The starting design was a 63-residue minibinder that laid two helices against its target, a DNA uptake protein from Cyanobacteriota, or possibly one domain of that protein. All structures and outcomes here were computed, so every change in binding is a prediction and none is a measurement.

Target sequence: MMQPFRFNPRLQRLRERILHDPYYRFQSGEEIAIASQLGISIDVNHATVDDWLRLPGLSIHQSRTLVQLSQAGVKFYSIEDIAAALSLPVTRLQPLQPILNFAYYDDESIDTPVVIVNPNTASLEILLKVPFIDVDLAKAIIQTRENHGFYTSIVDFQKKLNLAGDVLAQLMYYLRF

Starting binder sequence: DKIERIMEVIIKLRDIYQDLREEMKKGGGSGNNSYLRFQSSFVLRELVIAIQEFKKMIKKAKQ

Co-folded model of the target and the binder:
């Protein structure tokens, strides 16, 4: 009588935790490999701080840095981009690669990039697509550029519209000049 | 002032990074790709520093 060679209660419990706990923190490259075999992946361009913290060897500060870059409109295309952002050698991150899903250069998906608009040329309709721009601000942006000339910088934009600093800090990631 | 300057730096660095990635996309693996990758990595590290400085300045200004 032979027992099934692939039965391992400890491994089976690990597989169940990985599959059913979206916050399970992987302890090793072996667990990363197991997670990859199970179809688990982390979309690096939409990952939360909690998603990044699942990875062994990443601190909360490193995880926040990656999220801040994504919020600023940076897309990661390879593990070398992560290494550059964290100032780490690629070899430190290589064991993580099996579950990291990166952007693809010729991806035709409808994954809409962050809306970045030029307030000197954008229509009312385009301005309204920007988070933190309501109808009143969008109208003020257009009227002010018509009456007082084009915006030359984020500083000029703030001064001409008399924007509060906290509003500007949120808007800056959505603007180009 | 310093907050205004760092905001301008962040916007400029992000725009430079995006331009470098567009150039890499057009180049399709030419010899310029390794140089563009070096430049993009440098800009990305500078952008991290600038964002971190900006967040520190905003936190101090609110205290």
């Amino acid at each position: 009588m032979m027992q099934p060679f692939r039965f391992n209660p400890r491994l089976q419990r690990l597989r169940e935790r990985i599959l059913h706990d979206p916050y399970y923190r992987f302890q090793s490259g072996e667990e990363i490999a197991i997670a990859s075999q199970l179809g688990i992946s982390i979309d690096v361009n939409h990952a939360t701080v909690d998603d990044w913290l699942r990875l062994p060897g990443l601190s909360i500060h490193q995880s926040r840095t990656l999220v801040q870059l994504s919020q600023a409109g940076v897309k990661f295309y390879s593990i070398e981009d992560i290494a550059a952002a964290l100032s780490l050698p690629v070899t430190r991150l290589q064991p993580l690669q099996p579950i990291l899903n990166f952007a693809y250069y010729d991806d035709e998906s409808i994954d809409t990039p962050v809306v970045i608009v030029n307030p000197n040329t954008a229509s009312l309709e385009i301005l309204l697509k920007v988070p933190f721009i309501d109808v009143d601000l969008a109208k003020a942006i257009i009227q002010t550029r018509e009456n007082h000339g084009f915006y030359t910088s984020i500083v000029d934009f703030q001064k001409k519209l008399n924007l509060a600093g906290d509003v500007l800090a949120q808007l800056m990631y959505y603007l180009r000049f | 002032d310093k907050i205004e300057r760092i905001m301008e730096v962040i916007i400029k660095l992000r725009d430079i990074y995006q331009d470098l990635r567009e150039e890499m996309k057009k180049g399709g693996g030419s010899g310029n790709n390794s140089y563009l990758r070096f430049q993009s990595s440098f800009v990305l590290r500078e952008l991290v520093i600038a964002i971190q400085e900006f967040k520190k300045m905003i936190k101090k200004a609110k205290q």

On the binder's first helix, M7, I10 and I11 gathered around target M172. Further along, binder R14, D15 and Q18 made polar contacts with the target's C-terminal stretch, and binder R21 paired with target D81. The second helix set L44, L47 and V48 against target L69 and its surroundings, with binder I51 resting on target Q68. Each step tested an edit on the working design, the best found up to that point.

Step 1, R14Q, was predicted to weaken binding greatly. In the first helix, binder R14 had lain against target I116 and hydrogen-bonded to the backbone of target Y173 and L175. Glutamine is shorter and uncharged, and probably could not reproduce those bonds, although the variant could not be placed reliably enough to tell. Removing a positive charge from beside target R176 evidently did not compensate.

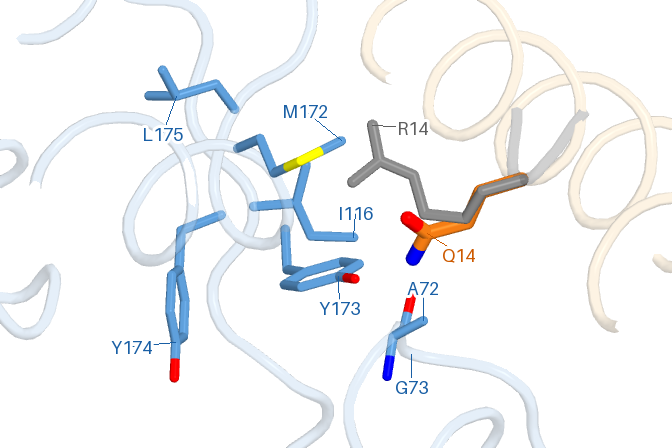
R14Q laid onto the earlier design's pose near target I116, Y173 and L175, with the old side chain in gray, the new one in orange and target residues in blue. Throughout, dashed lines are the polar contacts of just the one model drawn; a bond that most other predictions lack is treated as absent in the text.

With L44V in step 2, computed binding went down. Binder L44, on the second helix, had sat among target L69, V74, D81 and A85. The variant's position on the target was uncertain, but valine is a carbon shorter and branches next to the backbone, so it plausibly left part of this largely nonpolar site unfilled.

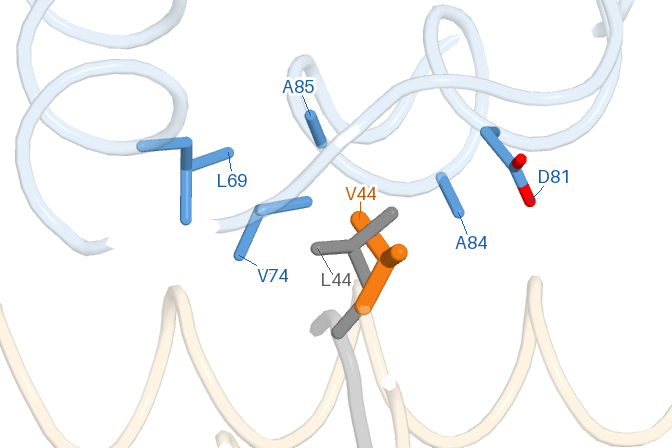
L44V with target L69, V74, D81, A84 and A85.

Step 3, K25R, left predicted affinity about where it was. Binder K25, late in the first helix, leaned on target Y105, and arginine did the same. Both side chains are long and positively charged, and the larger head of arginine found no additional partner.

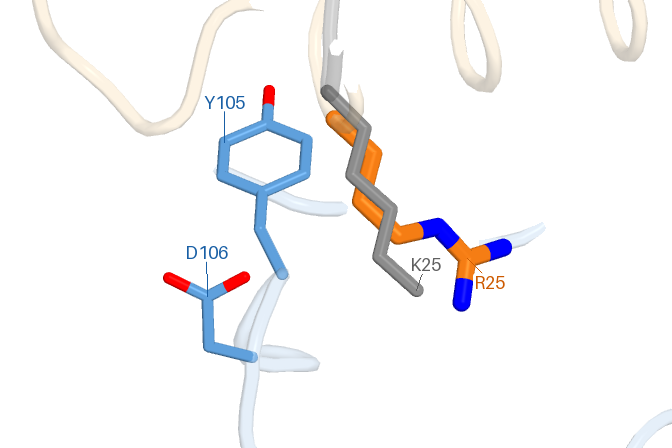
K25R beside target Y105 and D106.

In step 4, L44P made predicted affinity fall sharply. No dependable bound arrangement emerged. Proline cannot extend toward target L69 and V74 as leucine did, and it lacks the backbone NH needed for a helical hydrogen bond. The edit may therefore have both emptied the site and distorted the binder's second helix.

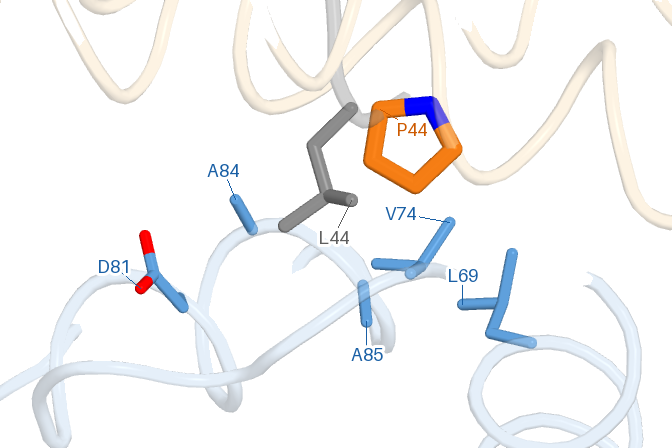
L44P among target L69, V74, D81 and A85.

K25L, in step 5, had no appreciable effect on computed binding. Leucine gave up the contact with target Y105 and only grazed target Y77. Since both that contact and the positive charge could go without a clear cost, binder position 25 appeared to contribute little.

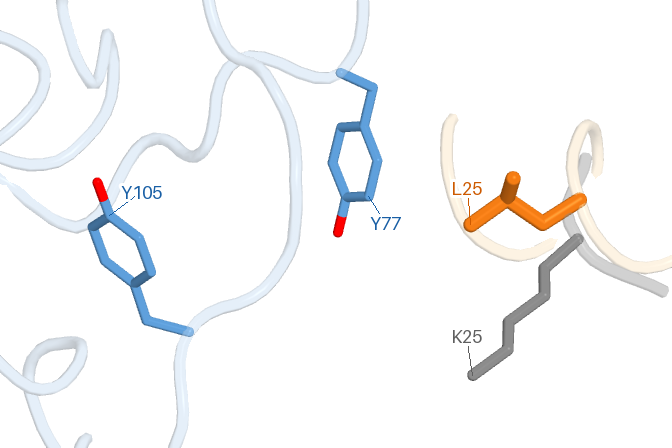
K25L near target Y77 and Y105.

Step 6 introduced E8R, which was predicted to weaken binding. Binder E8, early in the first helix, had rested against target V155 without forming a salt bridge. The edit reversed the charge and lengthened the side chain, but the variant had no well-defined placement, and the original contact does not explain the loss.

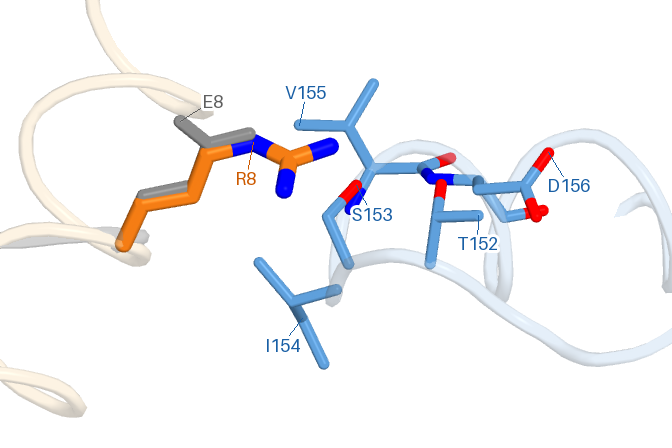
E8R laid onto the earlier design's pose, near target S153, I154, V155 and D156.

Computed binding went down with I51V in step 7. Binder I51, on the second helix, had been in contact with target Q68. Valine keeps the branching of isoleucine but lacks its terminal methyl group, so reduced reach is a reasonable explanation. The modelled complex was too uncertain to confirm it.

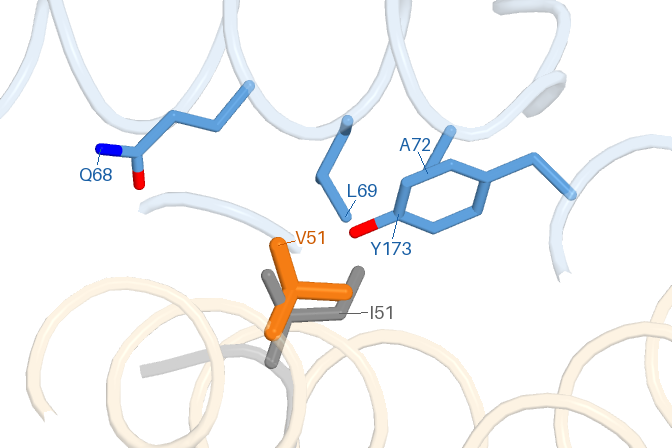
I51V with target Q68, L69, A72 and Y173.

R37K, in step 8, left predicted binding essentially unchanged. Binder R37, on the second helix, had formed a salt bridge with target D81, whereas lysine merely brushed target E80. That bridge thus seemed dispensable, at least while a positive charge remained near these acidic residues.

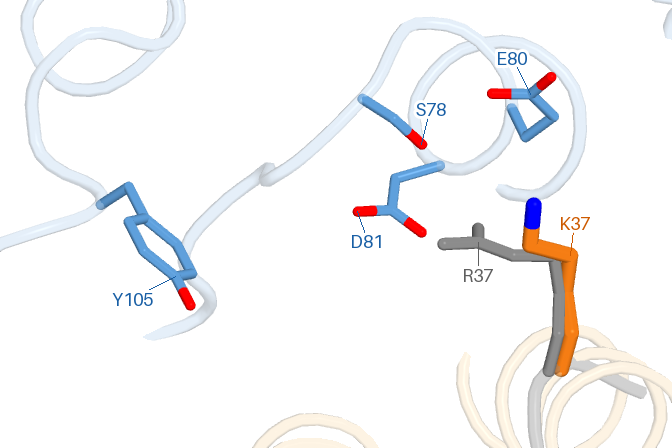
R37K near target E80 and D81.

In step 9, V48Y lowered predicted affinity. Binder V48 had fitted against target T65, L69 and A85, where the second helix lay close to the target's helices. A tyrosine ring was probably too large for that space, though this is an inference from the valine's surroundings, as the variant did not settle into a trustworthy pose.

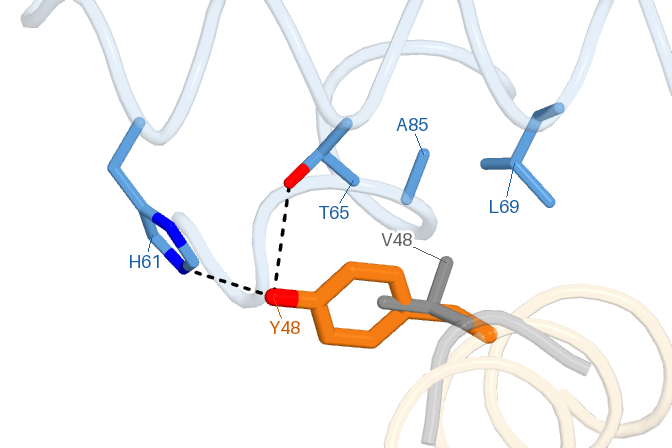
V48Y with target H61, T65, L69 and A85.

Step 10, I11E, was predicted to weaken binding. Binder I11 had made hydrophobic contact with target I154 and M172, while glutamate left both and only skimmed target R176. Binder R14 also lost its contact with target I116 and its bonds to the backbone of target Y173 and L175. Binder Y17 gained contact with target Y77 and a hydrogen bond to target D81, but these did not make up the difference. A charge at this nonpolar spot seemed to unsettle the neighboring contacts as well.

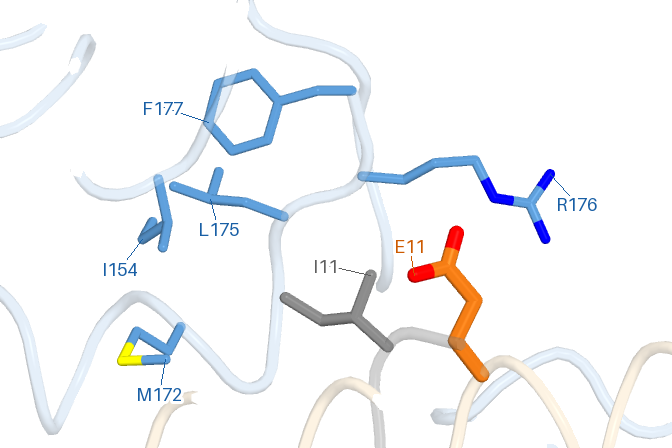
I11E with target I154, M172 and R176.

With S41H in step 11, computed binding went up substantially. Binder S41, on the second helix, had scarcely reached target A84. Histidine lay against both E80 and A84 of the target and hydrogen-bonded to its D81. The imidazole ring offers a flat packing surface together with a hydrogen-bond donor, which probably suited this acidic patch and filled space that serine had left open. The edit was carried forward into the working design.

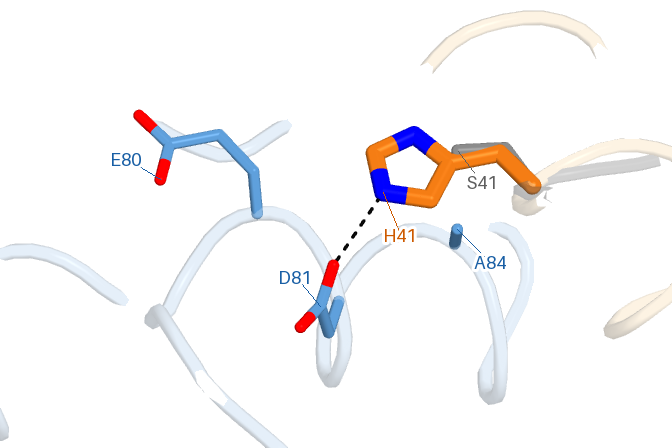
S41H with target E80, D81 and A84.

Step 12 tried K25R on the design containing H41, and predicted affinity hardly moved. In this background, binder K25 touched target Y105 and also formed a salt bridge with target E108. Arginine kept only the contact with Y105, which suggested that the bridge added little.

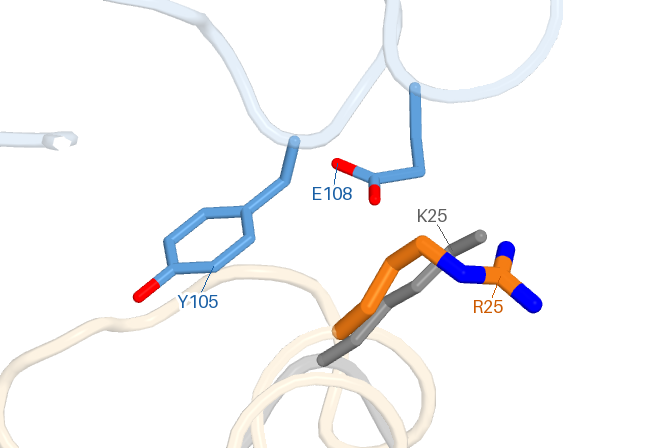
K25R beside target Y105 and E108.

I11E, applied to the same working design in step 13, drove computed binding down steeply. Glutamate held no consistent contact with the target where isoleucine had met target I154 and M172, and the binder shifted. Binder M7 came away from target L168, while binder E8 lost its contact with target V155 and a hydrogen bond to target S153. As in step 10, the likely cause was the cost of placing a carboxylate against a hydrophobic surface.

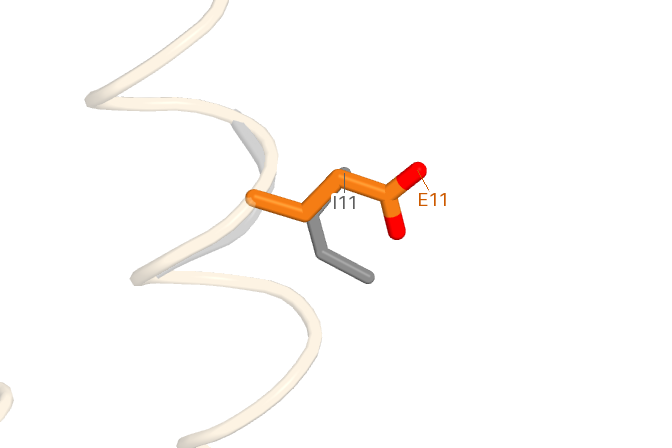
I11E with the old binder laid onto the new pose, where no target residue is close enough to be drawn.

Step 14, R14E, was predicted to weaken binding severely. The variant could not be positioned with any assurance. Backbone carbonyls, the natural partners of arginine at target Y173 and L175, need a hydrogen-bond donor, and glutamate offers none. Its opposite charge to nearby target R176 brought no rescue. Together with R14Q, this pointed to a need for the length and donor groups of arginine.

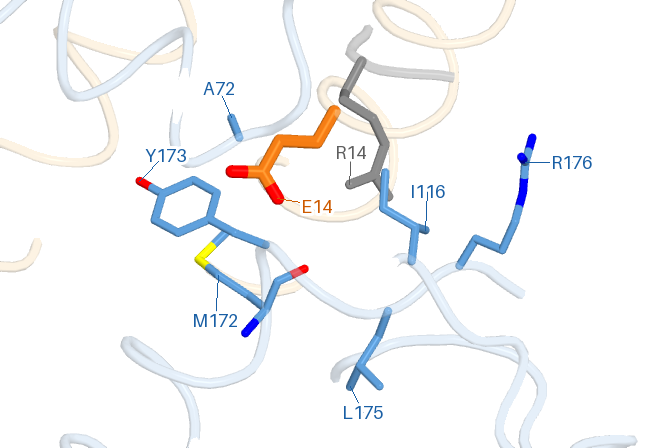
R14E laid onto the earlier design's pose, near target I116, Y173, L175 and R176.

Predicted affinity rose with I51L in step 15. Isoleucine had touched only target Q68, whereas leucine also reached target L69 and Y173. The two are the same size, but leucine branches further from the backbone, which probably put its bulk where the target could meet it, in keeping with the loss seen for the shorter valine. The first helix adjusted too: binder R14 gained contact with target A72, binder E4 moved from target V155 to Q158, and binder E8 let go of target S153 and V155. The working design now carried S41H/I51L.

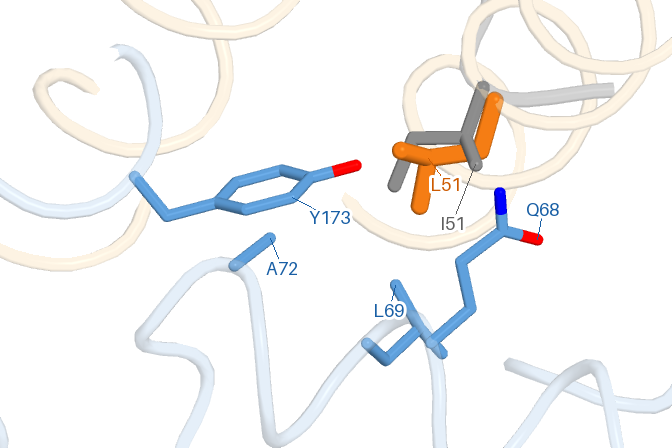
I51L with target Q68, L69, A72 and Y173.

In step 16, H41Y sent computed binding down. Tyrosine lay against target E80, D81 and A84, much as histidine had, but the hydrogen bond to D81 was gone. Covering the patch with a ring was apparently not the whole benefit at binder position 41, and the histidine's well-placed donor probably mattered as well.

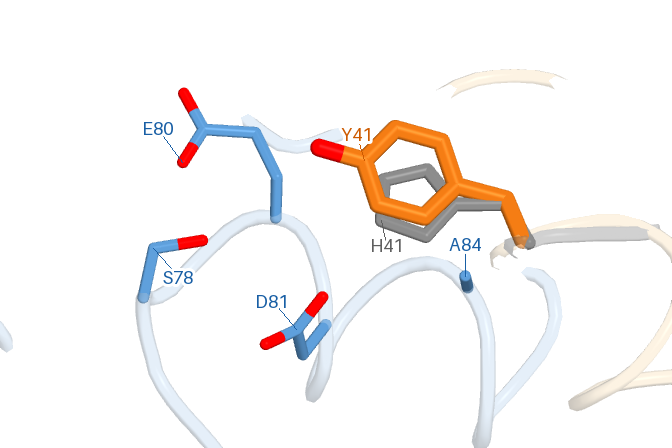
H41Y with target E80, D81 and A84.

D15W, in step 17, produced a large fall in predicted affinity. Binder D15, on the first helix, had formed a salt bridge with target R176, and tryptophan found no lasting partner. Binder R14 gained bonds to the backbone of target A72 and G73, but binder E4, M7 and I11 lost contact with target Q158, A169 and I154, respectively. The first helix seemed to have been partly dislodged, whether by the missing charge pair, the added bulk or both.

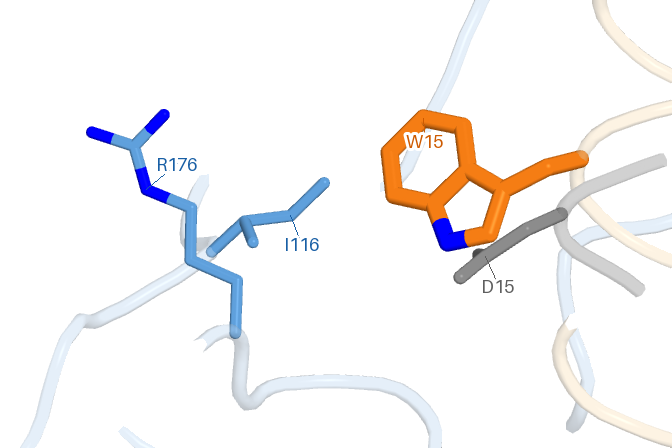
D15W near target I116 and R176.

Step 18, L47Y, was predicted to weaken binding markedly. On the second helix, tyrosine still touched target L69 as leucine had, but binder L44 lost target V74, binder R14 lost target A72 and binder E4 lost target Q158. Binder E4 and E8 returned to target V155, and binder R45 met target A84. The larger, more polar ring may have disturbed the fit of its neighbors, although these changes do not fully account for the size of the loss.

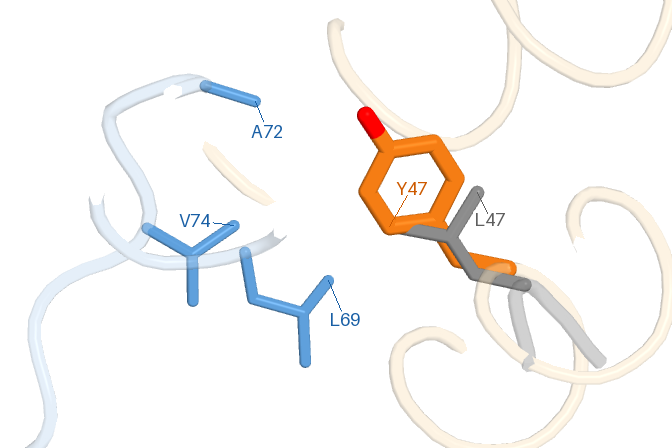
L47Y with target L69, A72 and V74.

Computed binding went down sharply with L44A in step 19. In the working design, binder L44 lay against target L69, V74 and D81, and with alanine no reliable pose was found. Alanine favors helices, so the missing side-chain bulk was a likelier cause than a broken helix. Valine and proline, which also fall short of leucine's reach, fitted the same reading.

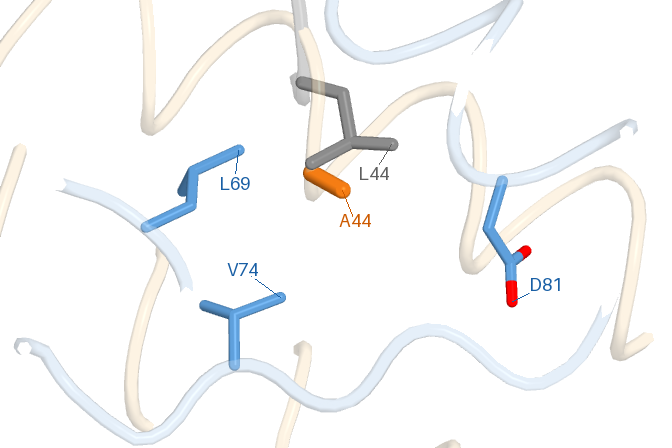
L44A with target L69, V74 and D81.

The best design overall was S41H/I51L. It was predicted to bind far more strongly than the starting design, and its interface was modelled with confidence.

Final binder sequence: DKIERIMEVIIKLRDIYQDLREEMKKGGGSGNNSYLRFQSHFVLRELVIALQEFKKMIKKAKQ

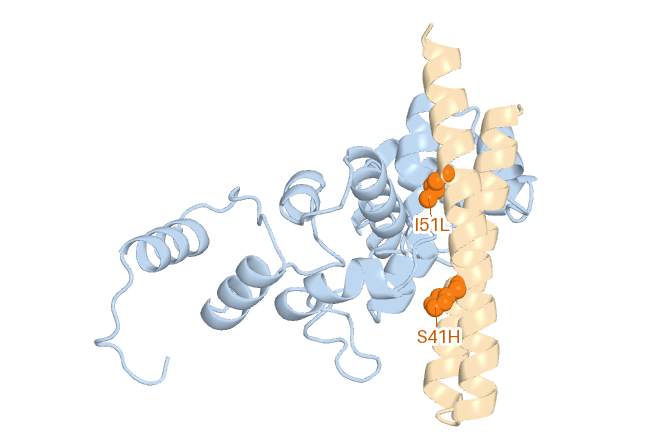
The whole final complex, with the target in pale blue, the binder in pale orange and the side chains that differ from the start, H41 and L51, as orange spheres.

For this target, the predictions favor closely fitted aliphatic side chains on the binder's second helix: leucine at 44, 47 and 51 and valine at 48, all converging on target L69. On the first helix they favor a hydrophobic residue such as isoleucine at 11, against target I154 and M172. Binder M7, I10 and F54 also met target M172, but were not varied.

The favored polar residues of the binder are arginine at 14, bonding to the backbone of target Y173 and L175, aspartate at 15, pairing with target R176, and histidine at 41, covering target E80 and A84 while bonding to D81. Binder position 25 tolerated lysine, arginine or leucine, and 37 accepted either arginine or lysine. The predictions argue against smaller side chains at binder positions 44 and 51, proline at 44, large aromatic rings at 15, 41, 47 and 48, a negative charge at 11, glutamine or glutamate at 14 and, for less clear reasons, arginine at 8.